Antibody Fv design against bacterial small ribosomal subunit protein uS8

Target sequence: MMVKDPISNFIVKLLNAGKAGKPTVLMSYSKHVAAIAEVLQKEGFLASVERKGKKPAKHLEVVIAFNEQKQSKINGVDRISKPSRRVYEQSKHLHPVMNGLGRLILSTPRGIMTDRTARKERVGGELLFKIW

Starting Fv, numbered sequentially along each chain: VH: EVQLVESGGGLVQPGGSLRLSCATSGFTFSNYVMSWVRQPPGKALEWLGFITDKKRGETTEYSASVKGRFSISRDNSQSILYLQMNTLRAEDSATYYCARINQYTPEMDYWGQGTSVTVSS VL: DIVMTQSPSSLAVSAGEKVTMSCKSSQSLQLSYNKINILAWYQQKPGQSPKLLIYWASNRESGVPDRFTGSGSGTDFTLTINGVQAEDLAVYYCKQPVRGNTFGGGTKLELK

This is the structural model for those sequences.
Amino acid sequence: MMVKDPISNFIVKLLNAGKAGKPTVLMSYSKHVAAIAEVLQKEGFLASVERKGKKPAKHLEVVIAFNEQKQSKINGVDRISKPSRRVYEQSKHLHPVMNGLGRLILSTPRGIMTDRTARKERVGGELLFKIW
Amino acid sequence: EVQLVESGGGLVQPGGSLRLSCATSGFTFSNYVMSWVRQPPGKALEWLGFITDKKRGETTEYSASVKGRFSISRDNSQSILYLQMNTLRAEDSATYYCARINQYTPEMDYWGQGTSVTVSS
Amino acid sequence: DIVMTQSPSSLAVSAGEKVTMSCKSSQSLQLSYNKINILAWYQQKPGQSPKLLIYWASNRESGVPDRFTGSGSGTDFTLTINGVQAEDLAVYYCKQPVRGNTFGGGTKLELK
Repeated sequence: MMVKDPISNFIVKLLNAGKAGKPTVLMSYSKHVAAIAEVLQKEGFLASVERKGKKPAKHLEVVIAFNEQKQSKINGVDRISKPSRRVYEQSKHLHPVMNGLGRLILSTPRGIMTDRTARKERVGGELLFKIW
Repeated sequence: EVQLVESGGGLVQPGGSLRLSCATSGFTFSNYVMSWVRQPPGKALEWLGFITDKKRGETTEYSASVKGRFSISRDNSQSILYLQMNTLRAEDSATYYCARINQYTPEMDYWGQGTSVTVSS
Repeated sequence: DIVMTQSPSSLAVSAGEKVTMSCKSSQSLQLSYNKINILAWYQQKPGQSPKLLIYWASNRESGVPDRFTGSGSGTDFTLTINGVQAEDLAVYYCKQPVRGNTFGGGTKLELK
């Protein structure tokens, strides 16, 4: 039986599009994935996040951030919590990712946030993935 | 040419304070995460912390061994990295290095020559 | 925390010999999708500051001679020097930057 993982699908698409030099990625709209994308935009990995299309075919359009050398600002991703095995952690046990160049993305009772925000708000949650 | 030069080391009494400087040149300092590493005489390298680049908010992270006693700051206009060391102990005696974090690998691709700190009565 | 364990702590060799040294991490340093291993080797010659030799387990930093070869994956990594020269006498450290930063204890290379 196949286990669906829209988060893995999203971050793999971002990584692959970035490696191919293709800035735009389209996804089926999901409230959860849209919340993740908005955090990634705030952190500088995505240049824009927009909802497009009309029912029933709503889409999420994201544009990957690139530097002046036309290199993707997404260098790597690492999926942590999976549908088959969830991983949770307290805010005090979060560690810096890739010398601060990366972020750990969490799902918390207060929403999707980074390790930095989770430490400031002293809230733990599900460890979704690392990105840098 | 990328250069990192530490200064401000010396002899200090236990419980004292000292501020180290790392003057940088040859790169756009404000774009780089910067780090401090120390090495007690005859011992292994020990990471102390980093401070993120200007765009990432200049946020700091510390190793457990120095958290609460040391603080890292930066002056992007002068391209200088700082380490403020408070409540110094004998075990803080070491050579202190500053290092630049490569934006992609993210490894310490350039190091200063180090400055010596000795904590003793 | 990720613990980095290096072995041996020291070794002595004749010039021209092939040497290997080991670094083991308490957790995998391999990325899920890229399969890149985020592990570096640093060289510290006597009286000098450290110098980056190898990043991502096997990529030589610019200006590093090809006698230096990094290998391994996951938790087990090796630095190999093919034909040791006098200028290679140093302490070698492995380090991970994935979760904080952790250096290994070092391997000291001496000339017989």

All structures and binding effects described here were predicted by computation, and none was measured.

Heavy-chain P106S with light-chain Y33F was predicted to bind more strongly than the starting design. In CDR-H3, P106 had rested against target M98 and L101, with a backbone hydrogen bond to N99. Serine gave up the L101 contact but added hydrogen bonds to N99 and the M98 backbone. In CDR-L1, F33 lost the tyrosine's hydrogen bond to target S8, stayed against I11, V12, V77 and R79, and reached L15. A small polar residue plausibly suited the target loop, and a plain ring the largely hydrophobic patch, though neither was tested alone. This mutant became the running best.

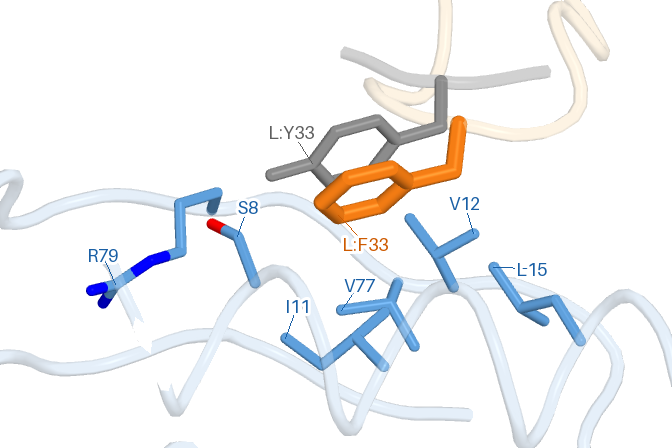
Light-chain Y33F beside target S8, I11, V12, L15, V77 and R79, with the old side chain gray, the new one orange and target residues blue. Throughout, dashed lines are the polar contacts of just the one model drawn; the discussion ignores those that don't recur across predictions.

With the running best as the baseline, heavy-chain K55E and Y104F left predicted affinity about level. K55 in CDR-H2 had made no steady contact, and glutamate only grazed target K73. At the CDR-H3 position, both rings merely brushed target N75. Both sites seemed too peripheral for the charge reversal or lost hydroxyl to matter, and the pair was not kept.

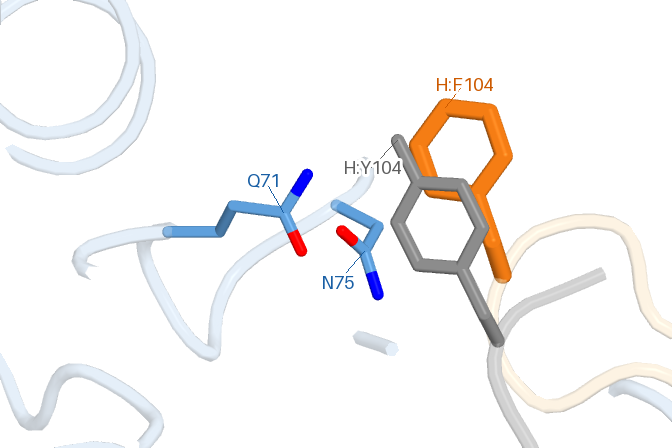
Heavy-chain Y104F near target Q71 and N75.

Heavy-chain R56D with light-chain R99F and G100H amounted to a neutral change in the predictions. R56 in CDR-H2 had touched target L101 and made a backbone hydrogen bond to R116, while sitting near the like charge of R103. Aspartate formed salt bridges with both arginines but left L101. In CDR-L3, F99 stayed against target H95 without the arginine's hydrogen bond, and H100 was as marginal as the glycine. Gains and losses may have cancelled, and the running best stood.

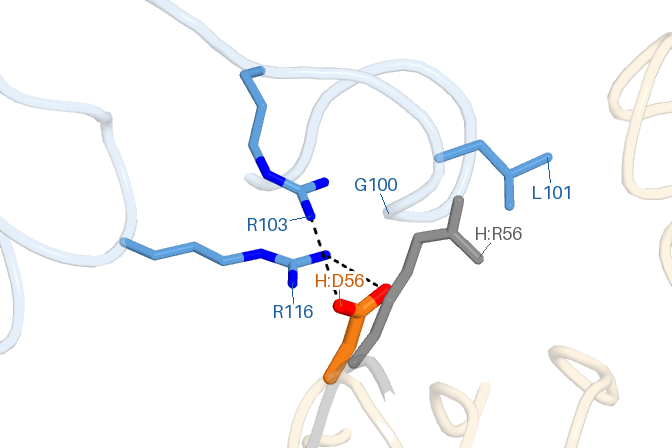
Heavy-chain R56D with target G100, L101, R103 and R116.

Heavy-chain F50Y was computed to be about equivalent to the running best. The CDR-H2 phenylalanine had lain across target P96, N99 and G100. Tyrosine added a hydrogen bond to the G100 backbone but lost P96, apparently an even trade. F50 was retained.

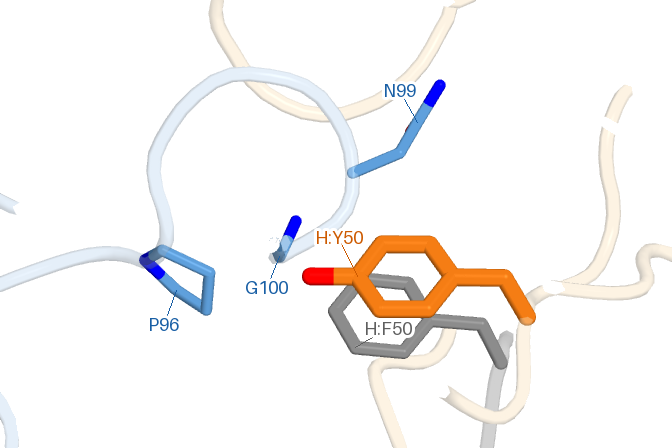
Heavy-chain F50Y against target P96, N99 and G100.

Against the same baseline, heavy-chain S106M with light-chain F33L lowered predicted affinity sharply. Methionine touched target M98, L101 and W132 but made none of the serine's hydrogen bonds. Leucine kept I11, V12 and R79 and gained D78, while losing S8, L15 and V77. The binding pose also shifted. Lost polar anchoring and poorer coverage of the hydrophobic patch were both plausible causes, and both mutations were discarded.

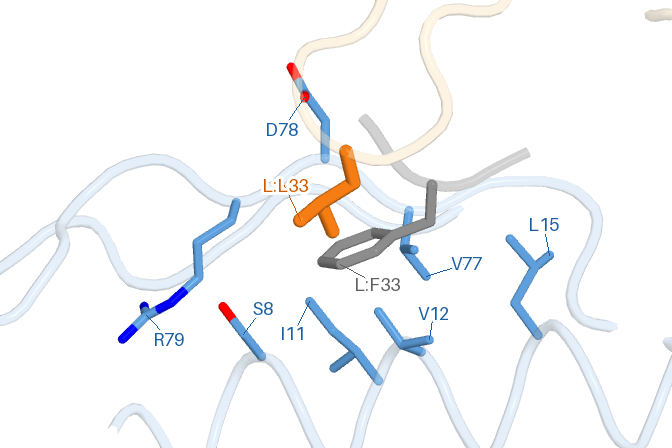
Light-chain F33L among target S8, I11, V12, L15, V77, D78 and R79.

Heavy-chain T59D was a predicted improvement. This CDR-H2 threonine had no steady partner in the running best, whereas aspartate settled against R116, on a target helix, and formed a salt bridge. With no other mutation present, the gain belonged to this substitution, most likely through the charge pairing. It was carried into the new running best.

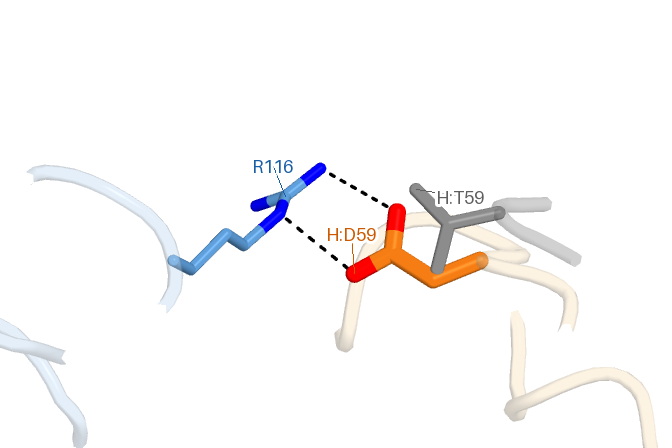
Heavy-chain T59D next to target R116.

Heavy-chain V33S was modelled as far weaker than the running best. The CDR-H1 valine had sat against target L101. Serine lost that contact and only skimmed N99. The size of the drop from a single mutation suggested that a close hydrophobic fit to L101 mattered greatly, and valine stayed.

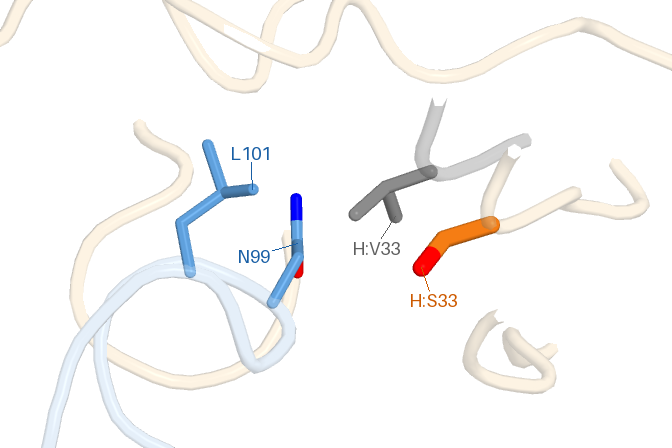
Heavy-chain V33S near target N99 and L101.

Relative to the running best, light-chain F33L and N101F greatly reduced expected affinity. Leucine held target I11, V77 and R79 but no longer reached V12. In CDR-L3, phenylalanine touched target N99 without the asparagine's hydrogen bond, and the backbone hydrogen bond between light-chain V98 and target M98 disappeared. F33L had again appeared in a large loss, but again with a partner that could explain it. Neither was adopted.

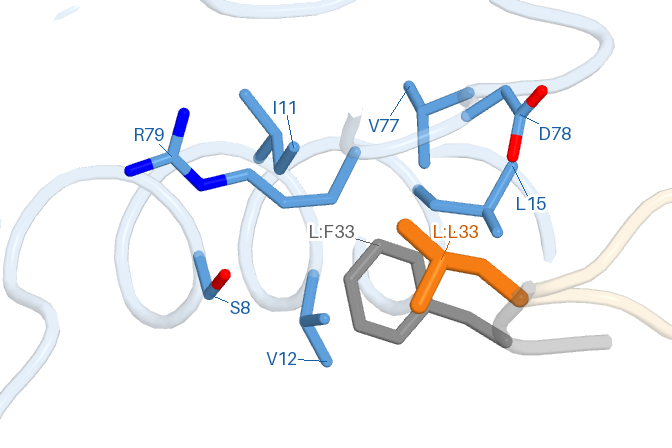
Light-chain F33L with target S8, I11, V12, L15, V77, D78 and R79.

Heavy-chain S106N with light-chain R99Y was a predicted setback. Asparagine preserved the side-chain hydrogen bonds to target M98 and N99 but lost the backbone bond to N99. Tyrosine left target H95, which the arginine had both touched and hydrogen-bonded, and only grazed K130. Light-chain V98 also lost its backbone bond to M98. The hold on the target loop appeared to loosen from both chains, and the mutant was set aside.

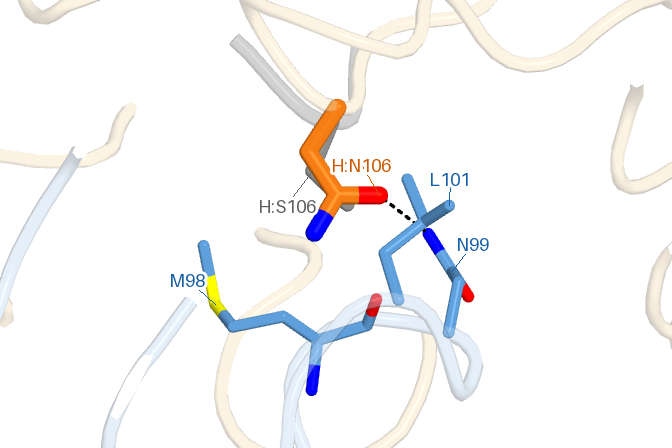
Heavy-chain S106N beside target M98, N99 and L101.

Heavy-chain D59T, Y104F and S106E together were computed to bind far more weakly than the running best. Restoring threonine removed the salt bridge to target R116, and F104 had only a faint contact with N75. Glutamate reached target L101 and hydrogen-bonded to W132, but lost the serine's side-chain bonds to M98 and N99. The reversion probably explained part of the loss, and a long, charged residue among hydrophobic neighbours may have added to it. None was kept.

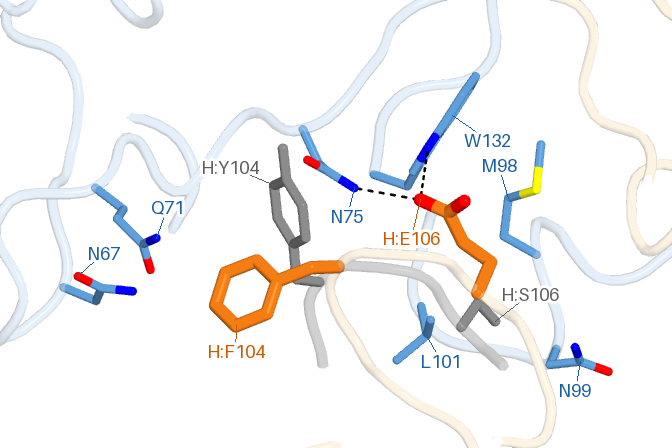
Heavy-chain S106E and Y104F with target N67, Q71, N75, M98, N99, L101 and W132.

Measured against the running best in the model, heavy-chain Y104L and S106D with light-chain N101D lowered predicted affinity severely. The mutant could not be placed reliably on the target, so its contacts were unknown. Y104 had touched target N75, while S106 and N101 had both hydrogen-bonded to target N99. Crowding acidic groups around that neutral residue may have been costly. The running best was unchanged.

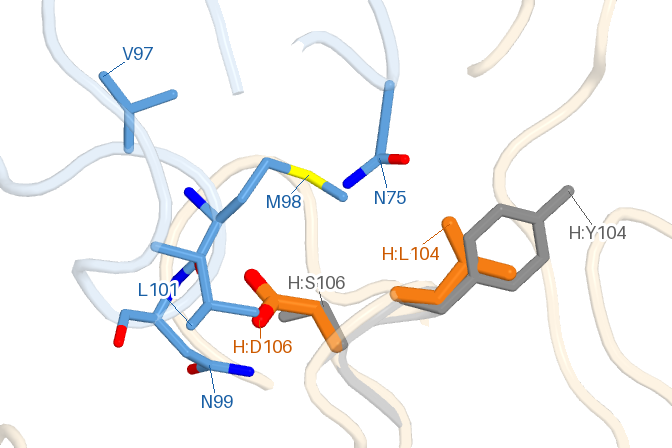
Heavy-chain S106D and Y104L laid onto the earlier design's pose, near target N75, V97, M98, N99 and L101.

Light-chain N101S came out of the predictions as a setback. Serine still hydrogen-bonded to target N99, although heavy-chain I101 lost its contact with that residue. The contacts explained the decline only partly; the length and shape of asparagine may have mattered as well as its ability to bond. N101 remained.

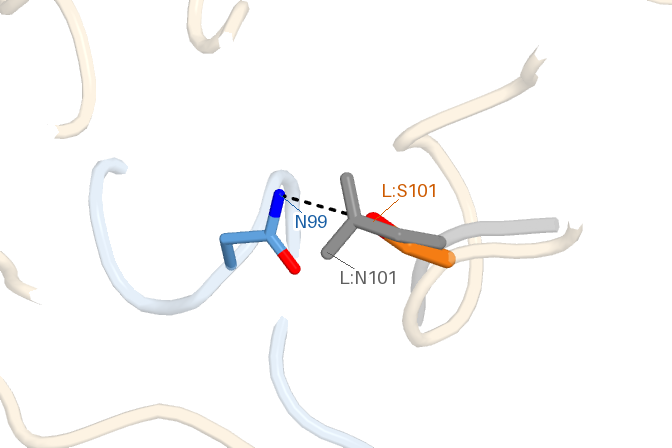
Light-chain N101S next to target N99.

Heavy-chain T52A with N102Y was predicted to be roughly equivalent to the running best. T52 in CDR-H2 had only brushed target N99 and G100, and alanine made no steady contact. In CDR-H3, tyrosine skirted target L101 as the asparagine had. Heavy-chain Q103 picked up L101 and light-chain I38 picked up W132, without evident benefit, so the pair was dropped.

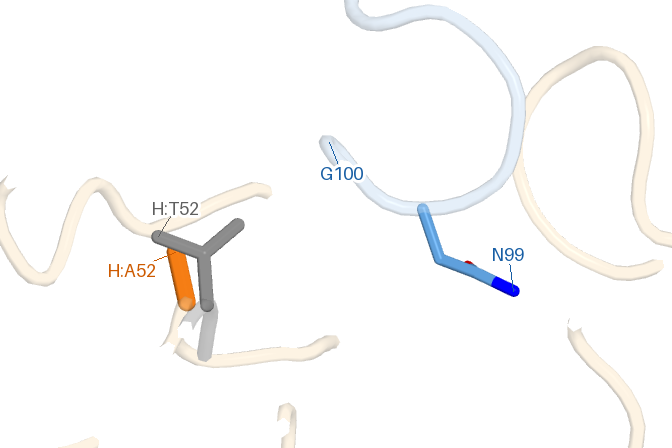
Heavy-chain T52A near target N99 and G100.

With the running best as the baseline, light-chain L31V, S32V and P97N raised predicted affinity. In CDR-L1, V31 kept the leucine's contact with target W132, while V32 gave up the serine's hydrogen bonds to D78 and the R79 backbone. Nearby, light-chain N34 gained a contact with target G76 and a hydrogen bond to the N75 backbone. In CDR-L3, N97 exchanged the proline's contact with target M98 for a hydrogen bond to N99, and light-chain V98 lost its backbone bond to M98. Heavy-chain R56 also gained a bond to the target L101 backbone. A reseated CDR-L1 or the added bonding to the target loop could have been responsible. All three mutations entered the running best.

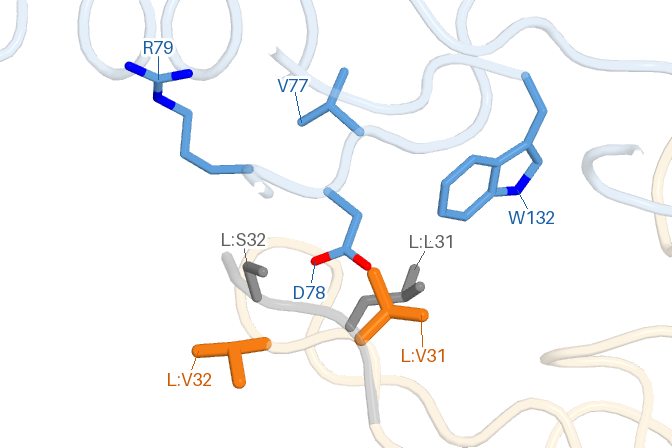
Light-chain L31V and S32V with target V77, D78, R79 and W132.

Heavy-chain Y104F and T105N with light-chain N97P made a neutral change to predicted binding. F104 still touched target N75, and N105 in CDR-H3 stayed at the fringe of M98. Restoring proline removed the hydrogen bond to target N99 at no net cost. This hinted that N97 had not driven the previous gain, although the other mutations could have masked a loss. The mutant was not carried forward.

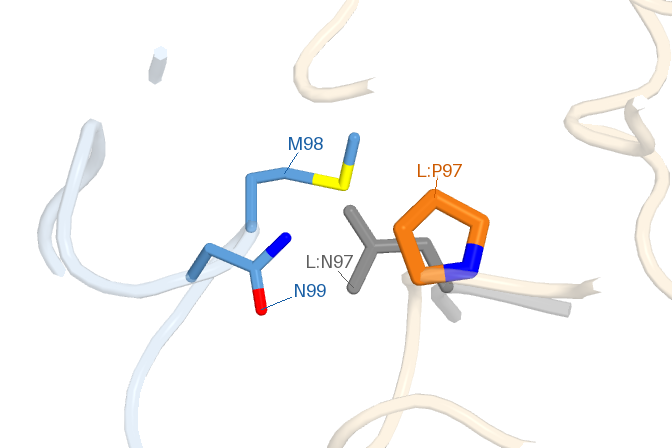
Light-chain N97P beside target M98 and N99.

Heavy-chain V33Y and S106D with light-chain N101Q were expected to bind much more weakly than the running best. No trustworthy binding pose emerged. V33 had fitted against target N99 and L101, and the other two residues had hydrogen-bonded to N99. All three replacements were larger, so crowding of the target loop was a reasonable but unconfirmed explanation. They were rejected.

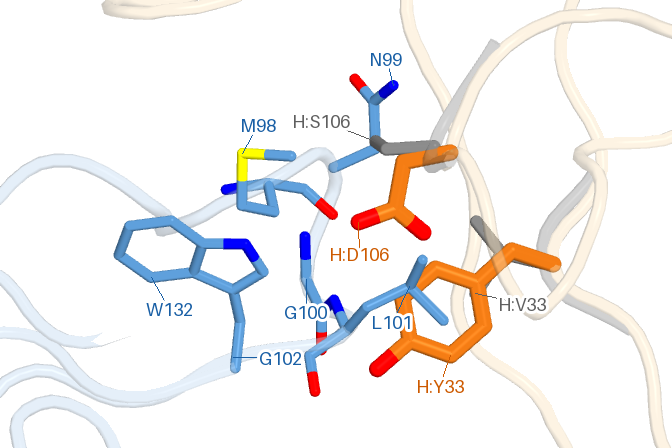
Heavy-chain S106D and V33Y laid onto the earlier design's pose, near target M98, N99, G100, L101, G102 and W132.

The best design overall carried heavy-chain T59D and P106S with light-chain L31V, S32V, Y33F and P97N. It was predicted to bind far better than the start, with a confidently modelled interface.

Final sequence: VH: EVQLVESGGGLVQPGGSLRLSCATSGFTFSNYVMSWVRQPPGKALEWLGFITDKKRGEDTEYSASVKGRFSISRDNSQSILYLQMNTLRAEDSATYYCARINQYTSEMDYWGQGTSVTVSS VL: DIVMTQSPSSLAVSAGEKVTMSCKSSQSLQVVFNKINILAWYQQKPGQSPKLLIYWASNRESGVPDRFTGSGSGTDFTLTINGVQAEDLAVYYCKQNVRGNTFGGGTKLELK

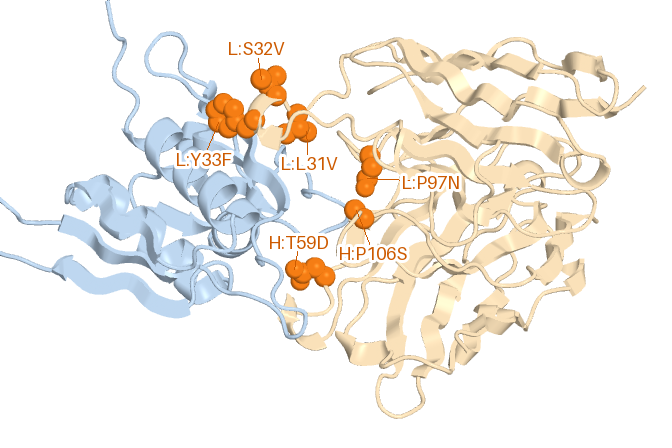
The whole final complex, with the target pale blue, the binder pale orange and side chains that differ from the start shown as orange spheres.

The predictions favored a close fit around the target loop from H95 to L101, centred on N99. That meant a compact hydrophobic valine at heavy-chain 33 against target L101, an aromatic ring at heavy-chain 50, and neutral hydrogen-bonding residues facing N99: serine at heavy-chain 106 and asparagine at light-chain 101. Away from the loop, they favored aspartate at heavy-chain 59 opposite target R116 and phenylalanine at light-chain 33 over target I11, V12 and V77. The best design also kept light-chain N34 along the target strand and a hydrophobic light-chain 31 against W132.

The clearest changes to avoid were serine at heavy-chain 33 or light-chain 101, each predicted to weaken binding on its own. Larger or acidic residues at heavy-chain 106 or light-chain 101, and leucine at light-chain 33, also accompanied predicted losses, though only in combinations. The modelled interface tolerated the changes tried at heavy-chain 52, 55, 102 and 105 but showed no net gain from them.